# A nanobody against the strand edge and loops of a DUF2442 protein

A tryptophan on a loop of the target, a DUF2442 domain-containing protein from Saprospiraceae, lies against the framework of our starting nanobody. Nearby, a target strand offers its backbone edge for pairing. All structures and binding effects here are computed, and confirming them would take experiments.

Target sequence: MELIWLIKVEYVEDYKLKLFFNDNTIGIVDLRASFHGPIFEPLKEIEYFRKFKLNSWTVEWPNGADFSPEFLHSLAVQNKVELVNK

Starting nanobody, numbered sequentially along the chain: QVQLQESGGGLVQAGGSLRLSCTTSGLTSSIQYLSWFRQAPGEEREFVGAIKLSDGSTDYADSVKGRFTISRDNAKNTFYLQMNSLKTEDTAVYYCAATVQDEYDPGIFEMYWGQGTQVTVSS

Computed backbone of the complex, before any changes:
């Protein structure tokens, strides 16, 4: 059983990020519906949302907002990127 | 692209000190965070600490706070993990890792890892 963390993040569009995890899971997540609480209010502005960075295990924003890798992984599994006609 | 090389591991008595080095090369100006992890046999890889390059702030796992310190030598592209008051529980392979923003696409961030260095703390 291994810890889950992000190894790569790519901006896709709008409030969507393509997330790569250490267990080889890859998924595109739409974070629009996940901005709960005051710390997430600035993320509703797309220019601020785009200021994300990858820290040692997850994505974070300049005001300290972040999501747990486990939460992001659960979203990514629901919207897992499948390779068709590789 | 960033390469990382750990060094400084070895055998040390409990209560002793050891300093690990992580030498970085390649596109080192793109590094955003430098982190240390460790892994003991049969255990999951564990976060030890990190330094944020933009402002030098550090964060540490509770198990090492007050005993371990991360520092940087900007002139040499080298980061250090100073380990004091070592315990047998600190025995592990220690890895450094760098979180890098892509040179061409600022919306891409990726993590790079070193090969690890063994630290053994004997009682």

That tryptophan is target W57, and it meets binder F47, while target W5 meets binder R45 and W113. CDR3 follows the strand, with binder G107, F109 and M111 making backbone hydrogen bonds to target Y11, V9 and I7, respectively.

## CDR3 along the strand and loop

With T99L in the binder, predicted binding worsens sharply. In the starting design, our first baseline, T99 rests against target L54 and hydrogen-bonds to the backbone of N55. The variant cannot be placed reliably on the target, and I suspect leucine is too long for this spot.

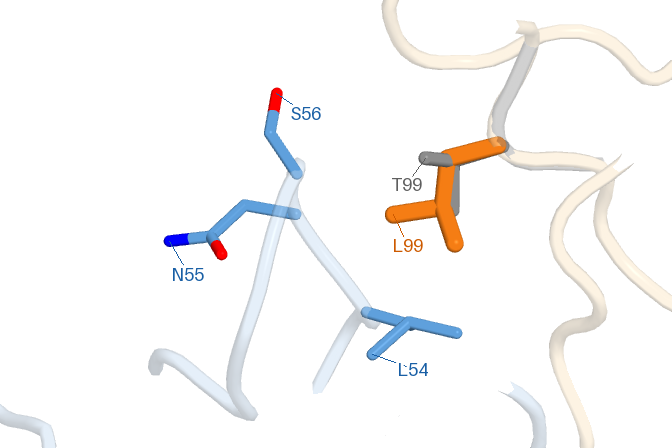
T99L overlaid on the baseline pose, with the old side chain gray, the new one orange, and target L54, N55 and S56 blue. Throughout, dashed lines are the polar contacts of just the one model drawn; some don't hold up in repeat predictions, and the text doesn't count them.

Carrying G107P+F109Y, the binder is predicted to bind far worse than the baseline. No dependable pose remains. Proline lacks the amide hydrogen that G107 can offer target Y11, and tyrosine adds a hydroxyl where F109 nestles against target F52, K53 and L54. Either change could be responsible.

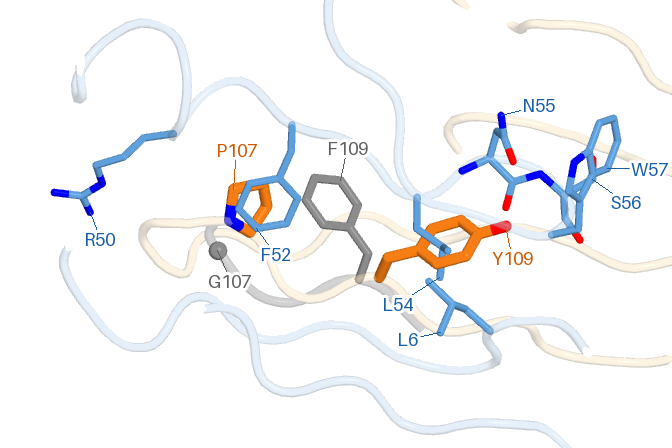
G107P+F109Y on the baseline pose, near target R50, F52 and L54.

When T99A+G107L is introduced, modelled binding declines steeply. Alanine cannot make the threonine's side-chain hydrogen bond and offers less surface to target L54, while leucine adds bulk beside target Y11. The docking becomes uncertain, and this variant cannot separate the two effects.

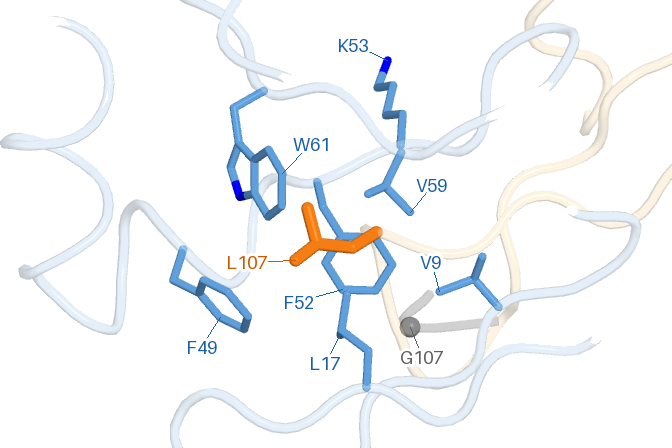
G107L on the baseline pose, with target V9, F52 and K53 among the residues drawn.

## CDR1 and CDR2 around target E60

Y33H+E110M takes predicted binding far below the baseline. Binder Y33, in CDR1, lies across target L54 and N55 and hydrogen-bonds to E60, while binder E110 leans on target K8. Histidine has a shorter reach, and methionine removes a negative charge beside a lysine. Both are plausible costs, but there is no trustworthy complex to inspect.

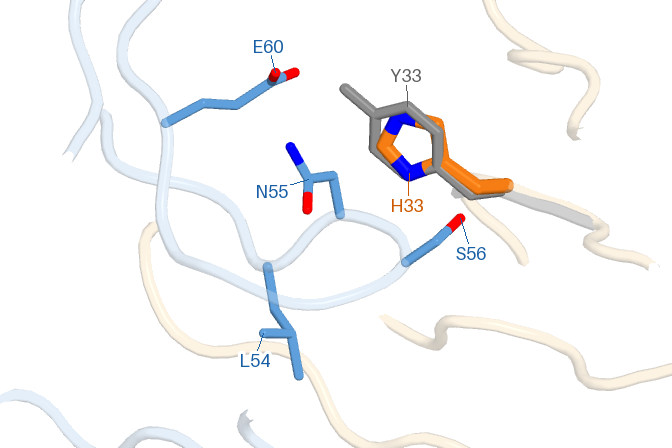
Y33H on the baseline pose, beside target L54, N55 and E60.

For Y33T+T99I+I108H, the computed result is much weaker binding. The changes remove the ring over target L54 and N55, enlarge position 99 beside them, and put histidine where I108 touches target E10. The model finds no convincing placement, and the blame cannot be divided.

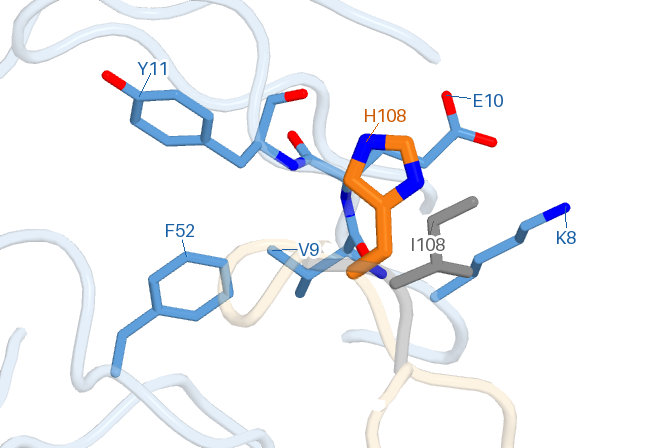
I108H on the baseline pose, along target K8, V9, E10 and Y11.

With Y33G+G107R+F109N, the binder is expected to bind far less well than the baseline. The aromatic rings at 33 and 109, both in contact with target L54, go together, and a long cation arrives near target Y11. Lost nonpolar contact may explain why the pose becomes unreliable.

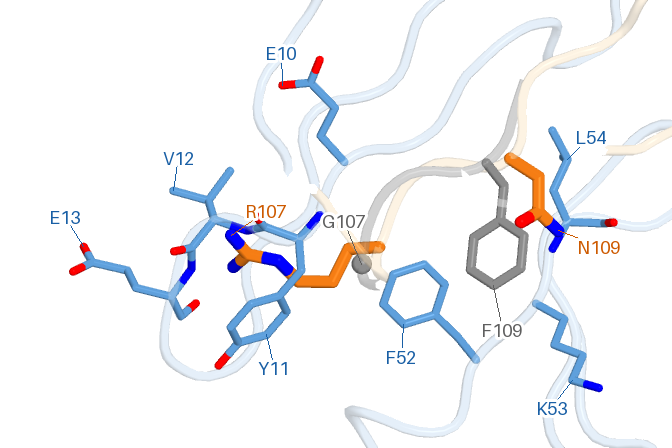
G107R and F109N on the baseline pose, near target Y11, F52, K53 and L54.

When K52R goes into CDR2, predicted binding holds about steady. Arginine forms a salt bridge with target E60 just as lysine does, so either cation seems to serve. The baseline keeps K52.

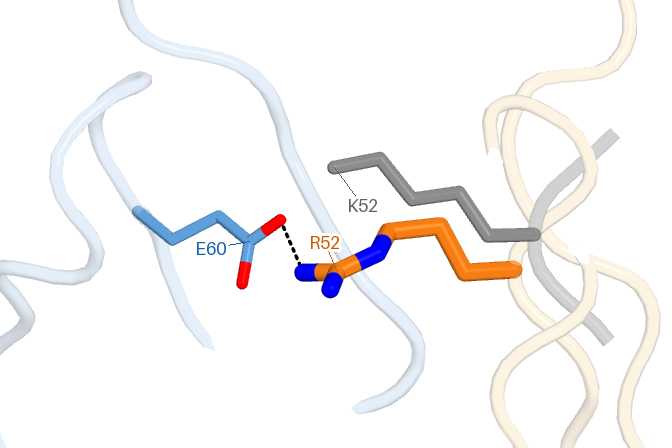
K52R beside target E60.

Y33F+I108F sends modelled binding well down. Phenylalanine at 33 keeps the ring but lacks the hydroxyl for bonding to target E60, and at 108 it puts a large hydrophobe beside the acidic target E10. Without a credible pose, I cannot say which matters more.

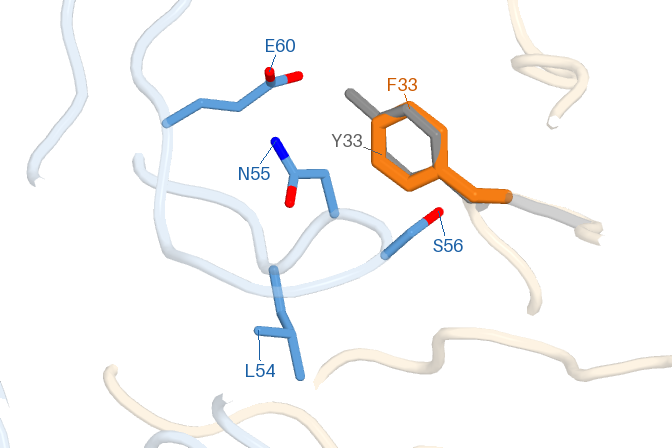
Y33F on the baseline pose, near target L54, N55 and E60.

Taken alone, Y33S worsens predicted binding greatly, and the placement is again uncertain. Serine is probably too short either to cover target L54 and N55 and reach E60, as tyrosine does, or to make a useful contact in exchange.

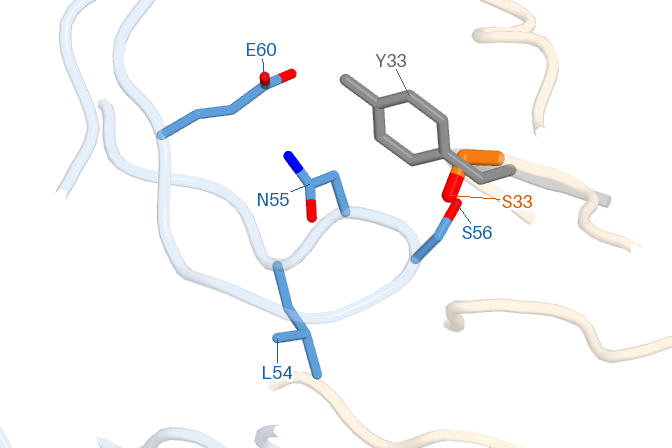
Y33S with target L54, N55, S56 and E60.

## Beside target S56 and the paired strand

Carrying S35T+I108T, the binder is predicted to bind better, and this becomes the baseline. In CDR1, T35 keeps serine's hydrogen bond to target S56 and, with its extra methyl, now also packs against that residue. T108 touches target E10 as isoleucine does, and a smaller, polar group may suit that acidic neighbour. Neither change can claim the gain alone. The salt bridge from binder K52 to target E60 disappears, so it seems dispensable here.

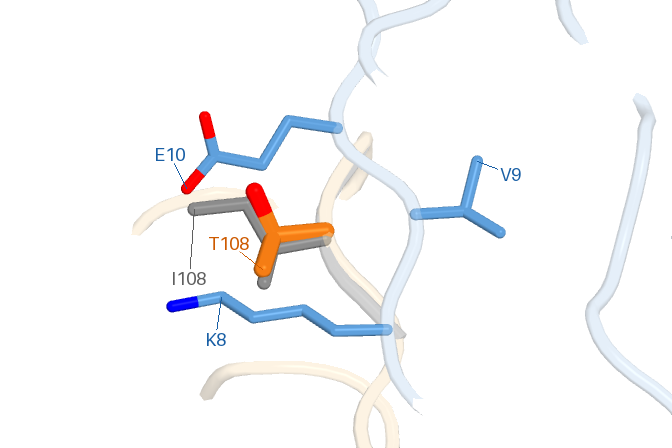
I108T beside target K8, V9 and E10.

When F109M enters this new baseline, computed binding falls sharply and no reliable complex emerges. Methionine could in principle keep the backbone bond to target V9. I infer that the surface formed by target F52, K53 and L54 prefers a flat, rigid ring to a flexible hydrophobic chain.

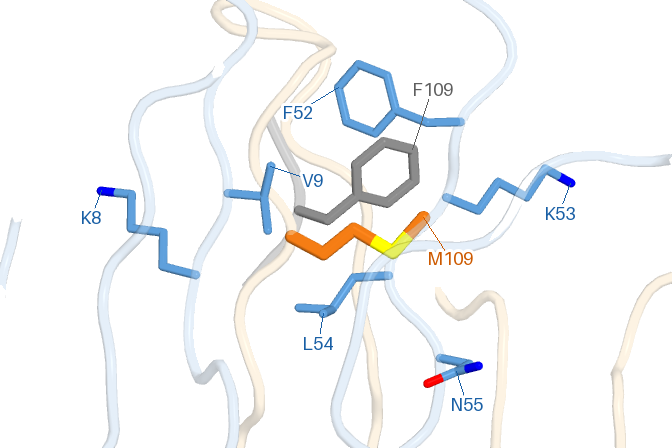
F109M on the baseline pose, among target V9, F52, K53 and L54.

G107E+F109L leaves predicted binding far below the baseline. The ring against target F52, K53 and L54 is again removed, and a carboxylate appears beside target Y11. The loss of a well-defined pose fits the F109M result, though glutamate may contribute.

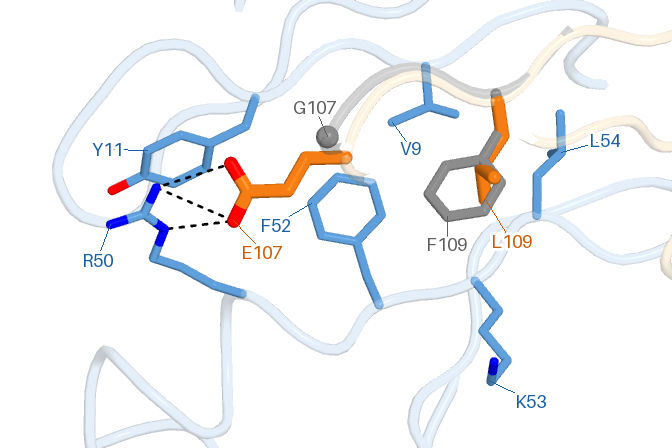
G107E+F109L with target V9, Y11, R50, F52 and L54.

With G107L alone, modelled binding improves, and the change is carried forward. L107 keeps the backbone hydrogen bond to target Y11 and adds side-chain contact with Y11, R50 and F52, which glycine cannot supply. Binder F109 also settles against target V9. Covering this partly aromatic patch probably explains the gain. It also points to T99A as the problem in T99A+G107L, although the baseline differs.

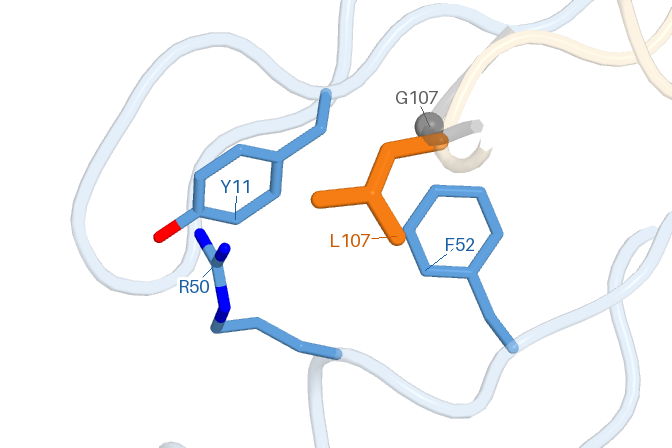
G107L with target Y11, R50 and F52.

## Around target L54 and K8

Carrying S30L+Y33N+T99V, the binder is expected to bind better, and all three changes join the baseline. Position 30, in CDR1, makes no persistent target contact before or after. N33 gives up tyrosine's packing and its bond to target E60, and instead hydrogen-bonds to the backbone of target L54. V99, close to threonine in shape, stays against L54 but loses the bond to the N55 backbone.

So neither the tyrosine nor the threonine hydroxyl is indispensable. Asparagine may supply a replacement contact that serine cannot, and position 99 may care more about size than polarity. Still, the contacts do not clearly explain the gain, and no change is isolated.

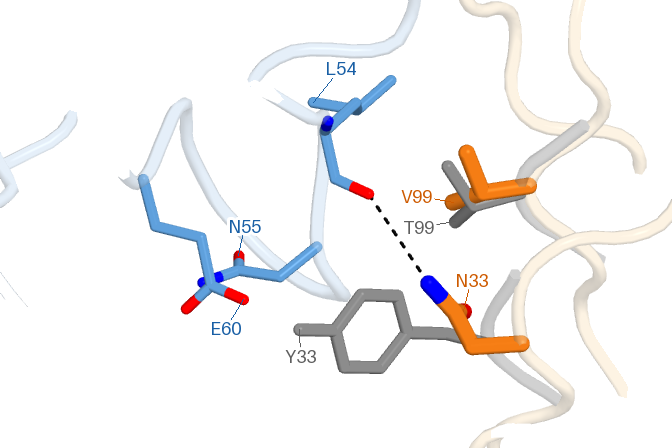
Y33N and T99V near target L54, N55 and E60.

When E110H is introduced, predicted binding declines steeply. In the current baseline, E110 both lies against target K8 and forms a salt bridge with it. Histidine keeps the contact but loses the bridge, which suggests that the negative charge is what counts.

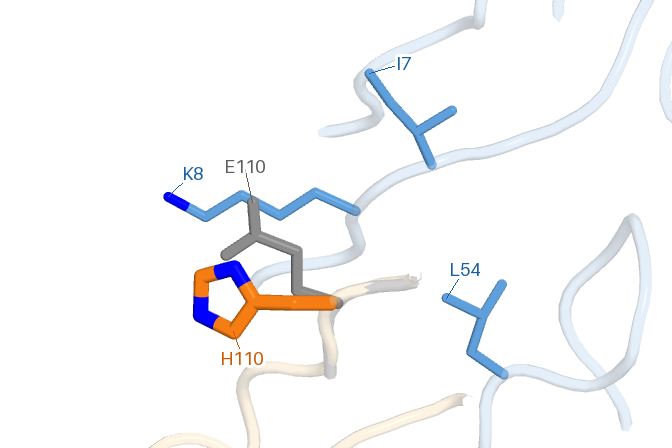
E110H with target I7, K8 and L54.

V99P+L107I brings computed binding far down, with no dependable pose. Proline may distort the start of CDR3, where valine meets target L54. Isoleucine branches closer to the backbone than leucine and may fit target Y11, R50 and F52 less well. Neither is tested alone, and neither is kept.

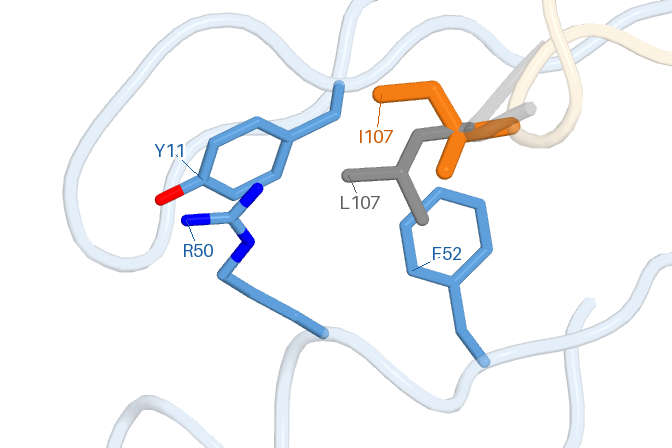
L107I on the baseline pose, beside target Y11, R50 and F52.

## The whole interface

The best design carries S30L+Y33N+S35T+T99V+G107L+I108T. It is predicted to bind far better than the start, and its interface is modelled with confidence.

Final sequence: QVQLQESGGGLVQAGGSLRLSCTTSGLTSLIQNLTWFRQAPGEEREFVGAIKLSDGSTDYADSVKGRFTISRDNAKNTFYLQMNSLKTEDTAVYYCAAVVQDEYDPLTFEMYWGQGTQVTVSS

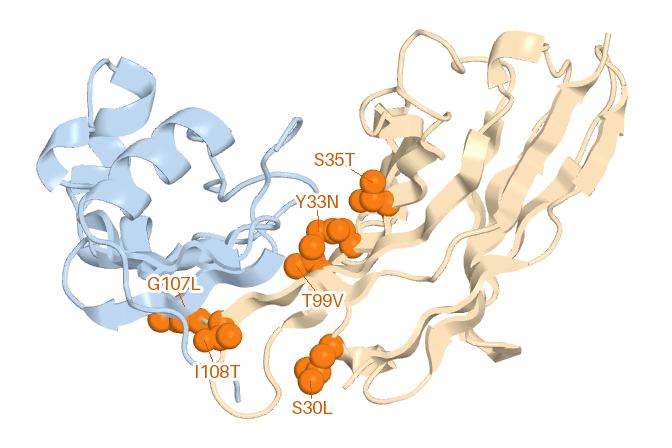
The final complex, with the target pale blue, the binder pale orange, and side chains that differ from the start as orange spheres.

The predictions favor a CDR3 that pairs with the target strand through the backbone at binder positions 107, 109 and 111. The clearest side-chain preferences are leucine at 107 against target Y11, R50 and F52, phenylalanine at 109 against target V9 and F52 through L54, and glutamate at 110 opposite target K8.

On evidence from combined changes, they also favor a compact, branched residue at 99, an asparagine at 33 that reaches the target L54 backbone, and threonines at 35 and 108. Binder F37, R45, F47, M111 and W113 cover the target tryptophans W5 and W57, though no variant tests them.

The changes to avoid are replacing the phenyl ring at 109, removing the charge at 110, lengthening the side chain at 99, and shrinking 33 without a replacement contact. Proline at 99 or 107 is also suspect, though it appears only alongside other changes.